# Reading a Minibinder Interface on the Acetolactate Synthase Small Subunit

The target is the small subunit of bacterial acetolactate synthase, an enzyme of branched-chain amino acid synthesis. Its binding site combines a helical surface, a neighboring strand and the loops around them.

Target sequence: MSEKLKYTIIVFTENETGMLSRVVSVFTRRHINVESLTTSKSSMKGIYRFTIVVRVTRDMVEKLVAQLEKQIDVVKAFYYEPDEIVYQEVALYKVPTHIFANSNKVETLIRQHNAKVLMIEPEYIVIEKTGHEHETEALLEELTNIGIYEFVRSGRIAIVKPMERLNKYLASLEEQVNTNGTGH

The starting design is a 72-residue minibinder with three helices and a short strand.

Starting sequence: SQAVRDMERTLEEMERAAAAGDRERLAELLAEAERIFRENPDDIDVNTLFMAALGVVAMFNGESVTFTSPFN

Modelled complex:
Amino acid sequence: MSEKLKYTIIVFTENETGMLSRVVSVFTRRHINVESLTTSKSSMKGIYRFTIVVRVTRDMVEKLVAQLEKQIDVVKAFYYEPDEIVYQEVALYKVPTHIFANSNKVETLIRQHNAKVLMIEPEYIVIEKTGHEHETEALLEELTNIGIYEFVRSGRIAIVKPMERLNKYLASLEEQVNTNGTGH
Amino acid sequence: SQAVRDMERTLEEMERAAAAGDRERLAELLAEAERIFRENPDDIDVNTLFMAALGVVAMFNGESVTFTSPFN
């Protein structure tokens, strides 16, 4: 049967008002877990961008994108496989300072995982790791074995590798917005 | 479920409040959305709707933000 992948869906809309509820309803009606939702402005004035990460089959992601494009103010939606994007997340780990002071295990882990210290306080330190989910989870697992107070992870941020589809679409959208905005 | 319907209604009201520039109403509605979310910690759809509610607030403040689900 079809394999589930972590797809990145990018949705472009003309109107900000009422769009988040309509966009997310496509997923909630199917009881699909939205692993990450990012709101951002696009490079085009008046055009908004939502980035949605889901783990579904190819047949399902195609259906989701088709449903998104049926929404009245959705201009276009795209889906991308992980190898079509450059992406990262940021994780923060709060650990007891005494673990850091009592051995070099934490310093070794920070170096091995290409992480960094953001803050040192008398009772805790904060470590940052930027990478893929499996990398931030690997560090989380090791720090949990030593002792951890708190862990938080951002969602995925992504840039699309292929230039032709998305960039051509954005350019054509810019022509449409300029023509409609100036002519009417 | 009733929790999903209540969150959907709250989210729609938040979008109207944001469009109207009504910061105080938006803050009241966000508190209601948070209550529904906290009372329904195992509902995937309530979680997705709450992520959208946080998105409305972020957009109102002119911010770009990312929210993640605890579910796999």

All structures and outcomes here come from a structural model, so they are plausible predictions that no experiment has verified. Each trial compares a replacement with the baseline, the best design so far.

## Trial 1: Met51→Val

Problem: What does Met51→Val do in the binder's third helix?

Solution: It is predicted to weaken binding, so methionine stays. Met51 rests against target Ser36 and Leu37, whereas valine only grazes Leu37. The shorter, branched side chain probably lacks the reach to fill this space.

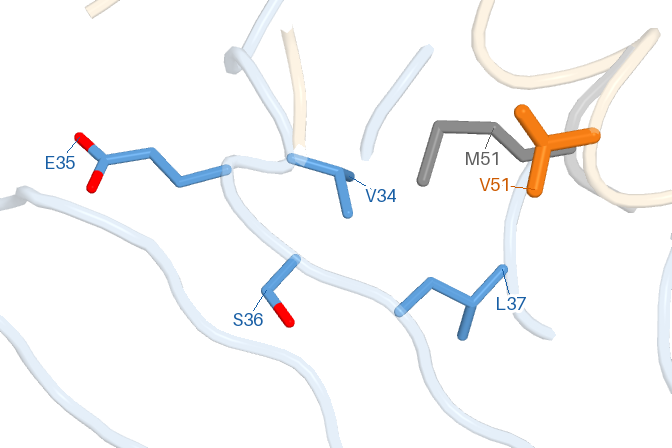
Met51→Val beside target Val34, Ser36 and Leu37, with the old side chain gray, the new one orange and target residues blue. Dashes in these pictures mark polar contacts in a single prediction; the text counts only contacts that most of the models share.

## Trial 2: Phe71→Ile

Problem: How does Phe71→Ile fare in the binder's tail?

Solution: The prediction is essentially unchanged, and the baseline stands. Either residue hydrogen-bonds to target Asn33 through its backbone, which may explain why exchanging the side chain matters little.

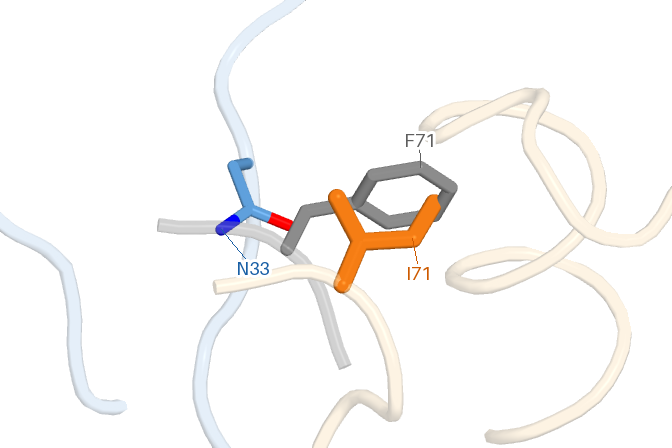
Phe71→Ile near target Asn33.

## Trial 3: Val65→Gly

Problem: What follows from Val65→Gly in the binder's strand?

Solution: The variant comes out far behind in the prediction and is dropped. Val65 pairs its backbone with that of target Thr39, but with glycine the binder has no reliable placement. Glycine can make the same bond, so the likely cost is flexibility that this baseline cannot absorb.

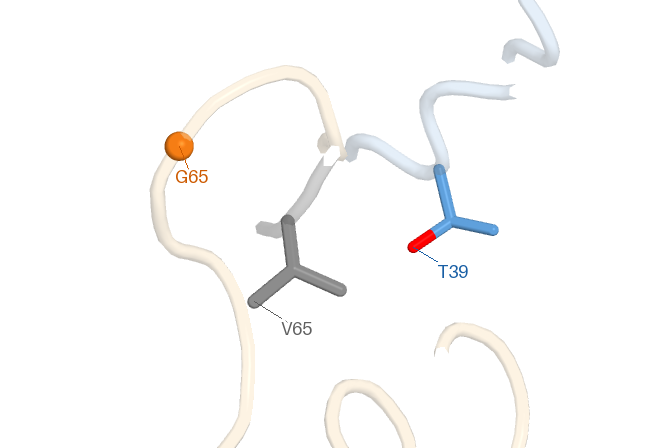
Val65→Gly near target Thr39, overlaid on the baseline pose.

## Trial 4: Thr48→Ile

Problem: How does the binder's third helix respond to Thr48→Ile?

Solution: The replacement is predicted to destabilize the complex, and threonine remains. Thr48 nestles among target Val24, Thr28 and Val34. Isoleucine keeps those neighbors and adds target Asn33, while binder Met51 loses touch with target Ser36. The extra bulk may disturb how the helix sits.

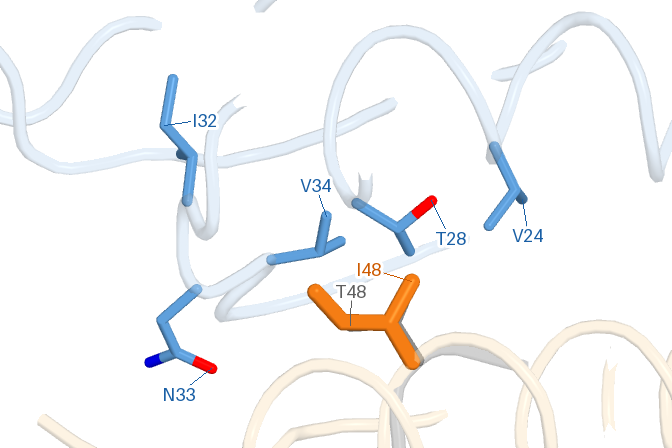
Thr48→Ile among target Val24, Thr28, Asn33 and Val34.

## Trial 5: Leu11→Arg

Problem: What happens when Leu11→Arg adds a charge to the binder's first helix?

Solution: Predicted binding stays about level, so leucine is retained. Arginine preserves the contact with target Ser21 and adds a hydrogen bond to it. However, binder Glu15 loses its bonds to the backbone of target Leu20 and Ser21, so gains and losses may cancel.

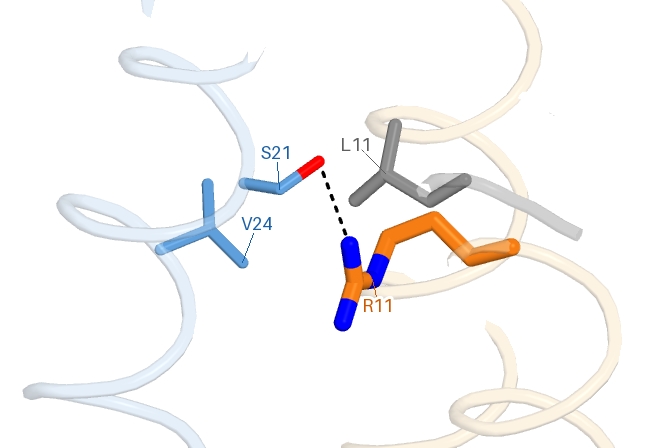
Leu11→Arg beside target Ser21 and Val24.

## Trial 6: Ala52→Trp

Problem: What is the effect of Ala52→Trp in the binder's third helix?

Solution: Tryptophan comes out behind in the prediction and is set aside. Alanine's methyl group lies against target Val24, while the variant has no dependable bound arrangement. A large double ring probably does not fit where the helices approach so closely.

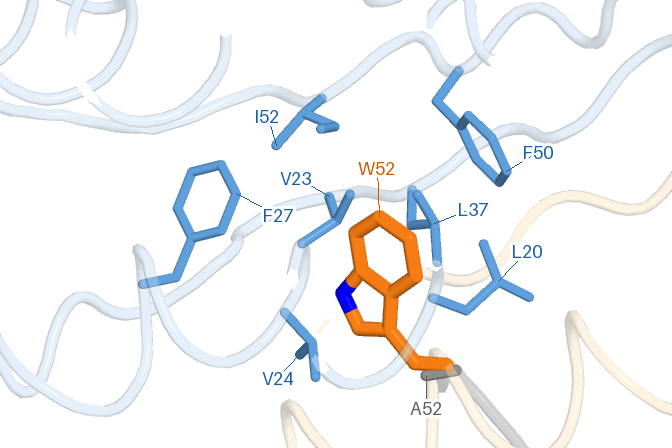
Ala52→Trp with target Leu20, Val24, Phe27 and Leu37.

## Trial 7: Glu15→Pro

Problem: How does Glu15→Pro, in the binder's first helix, affect the complex?

Solution: It is predicted to destabilize the complex severely, so Glu15 stays. Glutamate touches target Gly18 and hydrogen-bonds to Ser21 and the backbone of Leu20 and Ser21. Proline cannot supply those bonds and tends to break helices. Either effect could explain why the model cannot place this variant with confidence.

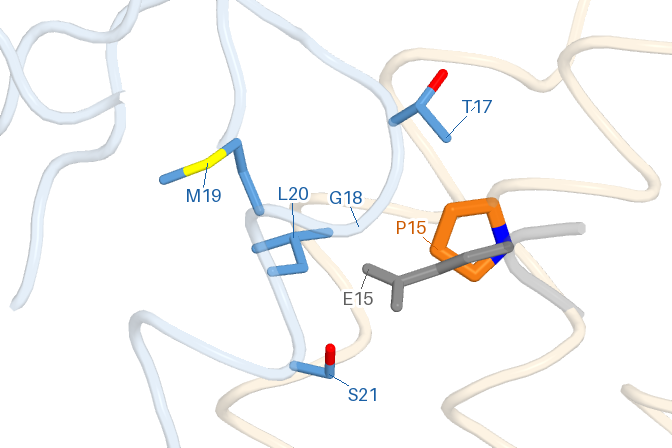
Glu15→Pro near target Gly18, Leu20 and Ser21, overlaid on the baseline pose.

## Trial 8: Thr68→Arg

Problem: What does Thr68→Arg do in the binder's strand?

Solution: It is predicted to strengthen binding and joins the baseline. Threonine only brushes the target, whereas arginine reaches target Glu89 and Glu133 to form salt bridges. It also comes near the positive charges of target Lys6 and Arg153, but attraction to the acidic residues appears to outweigh that repulsion.

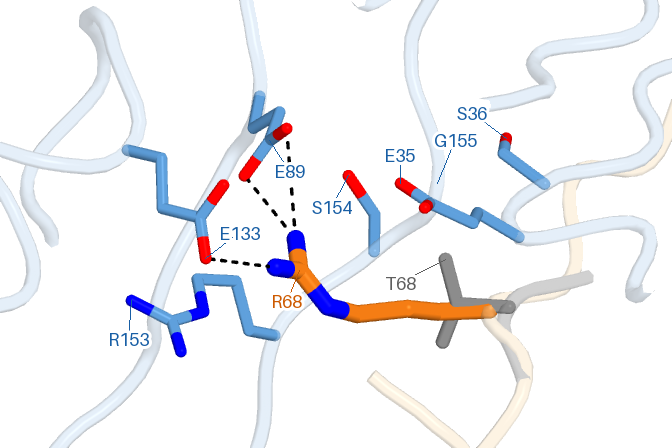
Thr68→Arg with target Glu89, Glu133 and Arg153.

## Trial 9: Val65→Gly

Problem: With Arg68 now in the binder's strand, how does Val65→Gly fare?

Solution: The prediction again puts it far behind, and valine remains. The backbone pairing with target Thr39 gives way to an uncertain placement of the binder. The new salt bridges seem insufficient to offset a looser strand.

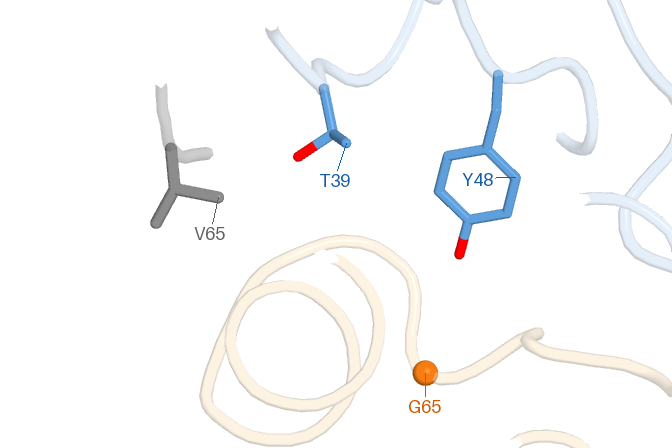
Val65→Gly near target Thr39 and Tyr48, overlaid on the baseline pose.

## Trial 10: Thr66→Leu

Problem: What comes of Thr66→Leu, one step along the binder's strand?

Solution: Leucine is predicted to weaken binding sharply and is not kept. Thr66 lies against target Thr38, Ser154 and Gly155, hydrogen-bonding to Thr38 and the Gly155 backbone. The variant finds no convincing pose, suggesting that this baseline depends on threonine's hydroxyl to hold the strand in place.

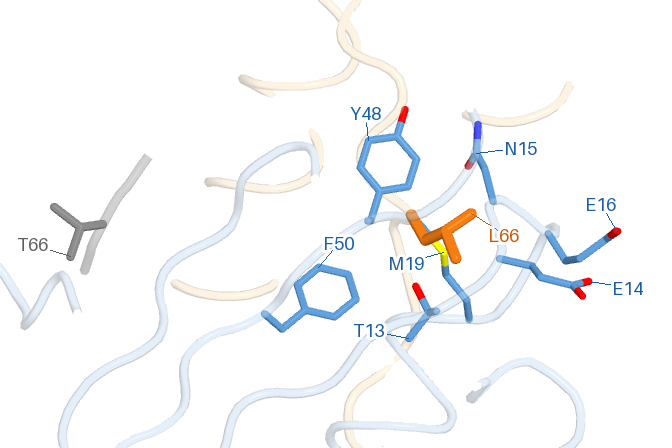
Thr66→Leu overlaid on the baseline pose, with target Asn15, Met19, Tyr48 and Phe50.

## Trial 11: Leu11→Gln

Problem: How does Leu11→Gln, a polar replacement in the binder's first helix, compare?

Solution: It comes out behind in the prediction, leaving the baseline intact. Both residues touch target Ser21, but with glutamine, binder Glu15 loses hydrogen bonds to the backbone of target Gly18 and Met19. Unlike arginine, glutamine adds no bond to Ser21, which may leave that loss uncompensated.

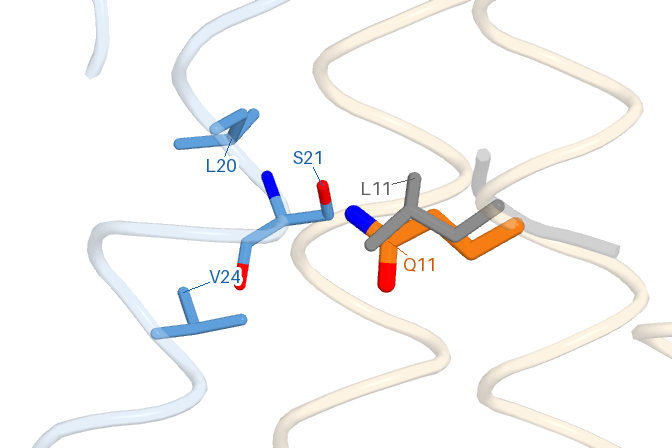
Leu11→Gln beside target Leu20, Ser21 and Val24.

## Trial 12: Ser69→Phe

Problem: What does Ser69→Phe do just past the binder's strand?

Solution: It is predicted to destabilize the complex greatly, so serine stays. Ser69 hydrogen-bonds to target Asn33 and pairs with the backbone of target Glu35. With phenylalanine, the binder's position becomes uncertain, perhaps because the ring removes a hydroxyl and crowds a polar spot.

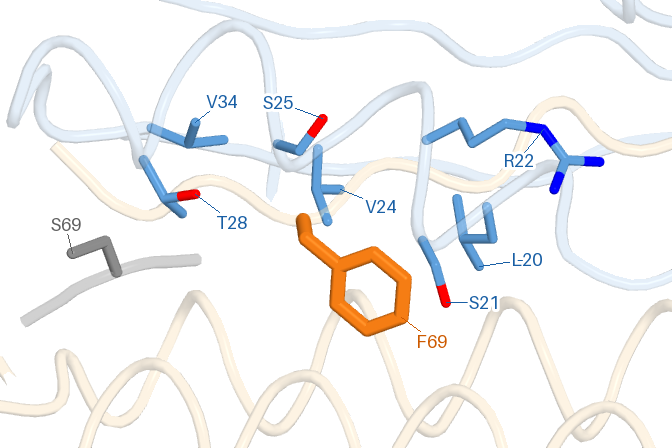
Ser69→Phe overlaid on the baseline pose, with target Ser21, Val24, Ser25 and Thr28.

## Trial 13: Leu49→Tyr

Problem: How does Leu49→Tyr play out in the binder's third helix?

Solution: Tyrosine is predicted to stabilize the complex and is carried forward. Leucine simply leans on target Thr28. Tyrosine covers target Val24 as well and hydrogen-bonds to Ser25 and Thr28. A ring tipped with a hydroxyl seems well matched to this partly greasy, partly polar surface.

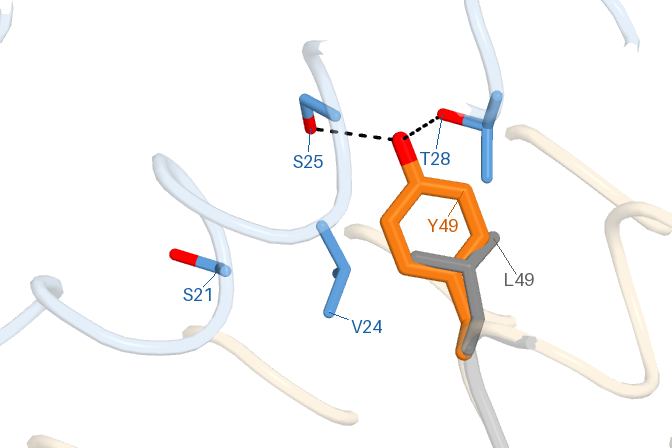
Leu49→Tyr beside target Val24, Ser25 and Thr28.

## Trial 14: Thr48→Tyr

Problem: What about Thr48→Tyr, next door in the same binder helix?

Solution: This variant falls far behind in the prediction and is discarded. Threonine fits among target Val24, Thr28 and Val34, while tyrosine yields no trustworthy pose. Together with the isoleucine result, this suggests a space with little room to spare.

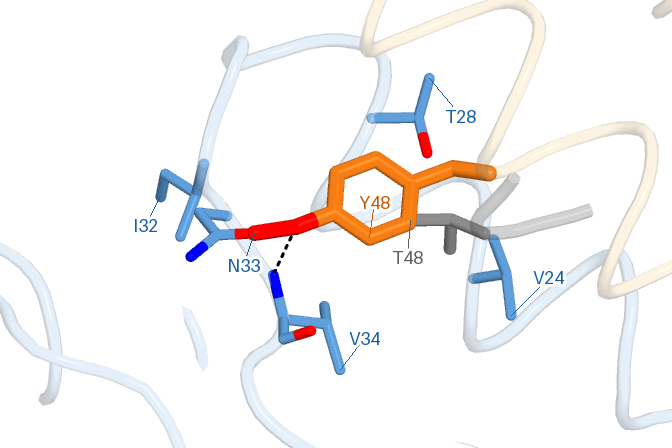
Binder Thr48→Tyr among target Val24, Thr28 and Val34.

## Trial 15: Val65→Gly

Problem: What does Val65→Gly do in a binder carrying both Arg68 and Tyr49?

Solution: This time it comes out ahead in the prediction and enters the baseline. Glycine keeps valine's backbone pairing with target Thr39 and adds hydrogen bonding from its backbone to that residue.

Only Tyr49 separates this variant from the one in trial 9. A plausible reading is that a better-anchored helix lets the binder tolerate a flexible strand, which can then adjust to Thr39.

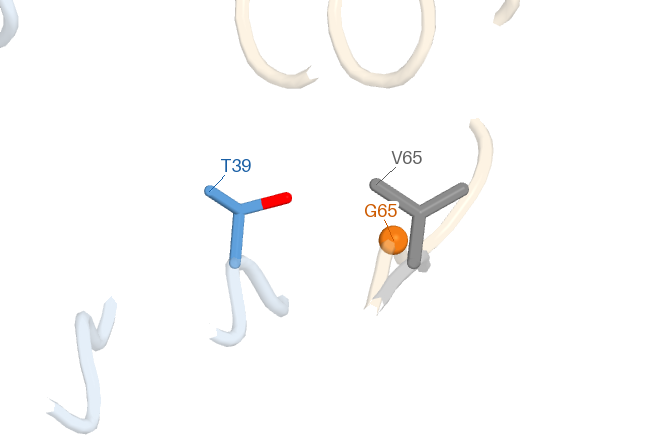
Val65→Gly beside target Thr39.

## Trial 16: Glu24→Asp

Problem: What is the effect of Glu24→Asp in the binder's second helix?

Solution: The prediction hardly moves, and glutamate is retained. Neither side chain makes lasting contact with the target, so shortening it while keeping the charge probably leaves the interface alone.

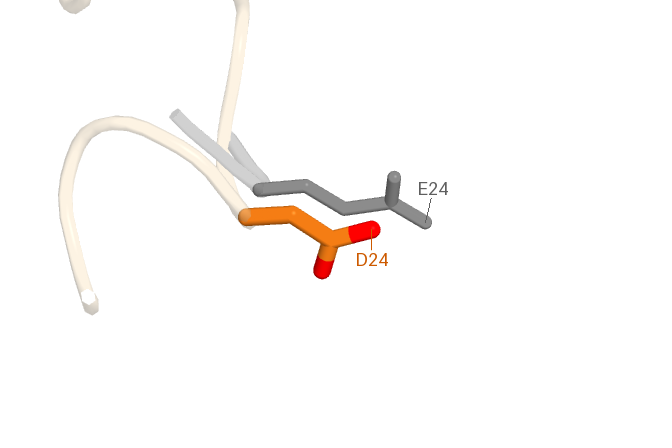
Binder Glu24→Asp, with no target residue close enough to show.

## Trial 17: Thr66→Leu

Problem: How does Thr66→Leu fare now that the binder also has Tyr49 and Gly65?

Solution: It is predicted to leave binding about the same, so threonine stays. Leucine still touches target Thr38 and Ser154. It gives up the hydrogen bond to Thr38 but bonds backbone to backbone with target Gly155.

The hydroxyl seems less important than in trial 10. Both Tyr49 and Gly65 have arrived since then, so neither can take sole credit.

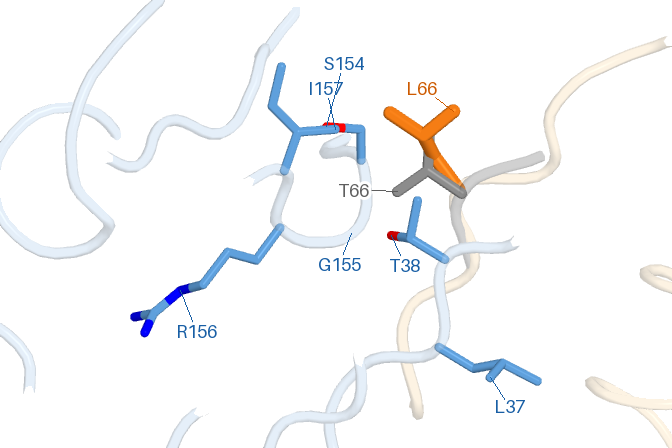
Thr66→Leu with target Thr38, Ser154 and Gly155.

## Trial 18: Thr48→Tyr

Problem: With Gly65 in the binder, what does Thr48→Tyr do in the third helix?

Solution: It is still predicted to weaken binding drastically, and the baseline holds. Threonine's seat against target Val24, Thr28 and Val34 is again traded for an unresolved placement. A change in the strand presumably cannot relieve crowding at the helix.

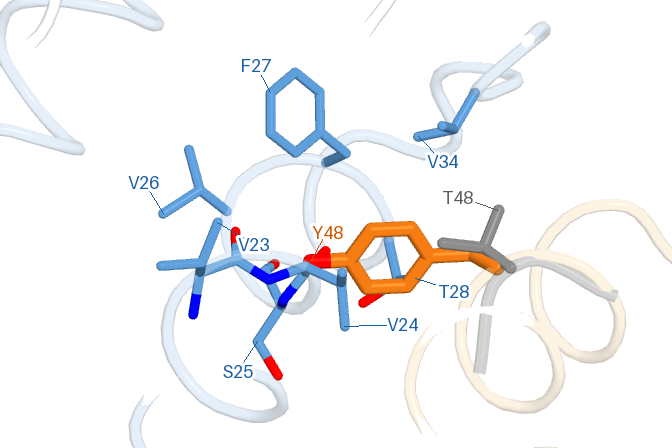
Binder Thr48→Tyr near target Val24, Thr28 and Val34, overlaid on the baseline pose.

## The best design

The best design of the series carries Leu49→Tyr, Val65→Gly and Thr68→Arg. It comes out far ahead of the start in the prediction, with a confidently modelled interface.

Final sequence: SQAVRDMERTLEEMERAAAAGDRERLAELLAEAERIFRENPDDIDVNTYFMAALGVVAMFNGESGTFRSPFN

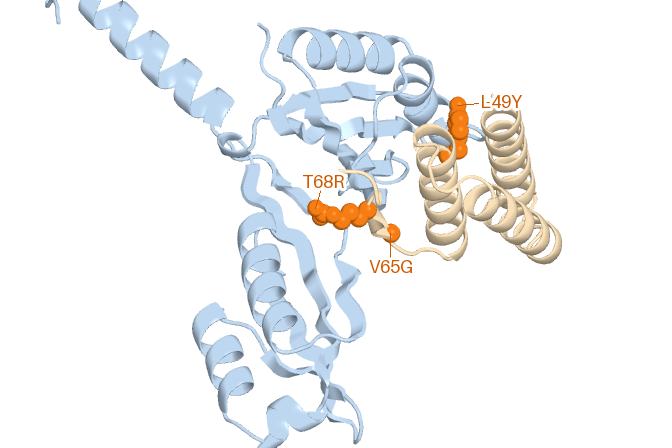
The whole final complex, with the target pale blue, the binder pale orange and the replacements Leu49→Tyr, Val65→Gly and Thr68→Arg as orange spheres.

## What this target wants from a binder

The predictions favor a binder that holds the target's helix and strand together. Against the helix, they favor tyrosine at binder position 49 for combined packing and hydrogen bonding, with small residues such as Thr48 and Ala52 nearby. Binder Glu15 offers a carboxylate to the target backbone from Met19 to Ser21. Methionine is preferred to valine at binder position 51, and leucine to glutamine at 11.

Along the strand, binder positions 65, 67 and 69 pair with the backbones of target Thr39, Leu37 and Glu35. The predictions favor a long, positive side chain at 68 to reach target Glu89 and Glu133, and a small polar one at 69. Threonine is the safer choice at 66, and glycine at 65 helps only once Tyr49 is present.

They disfavor bulky side chains at binder positions 48, 52 and 69, proline at 15, and loosening the strand before the rest of the interface can support it.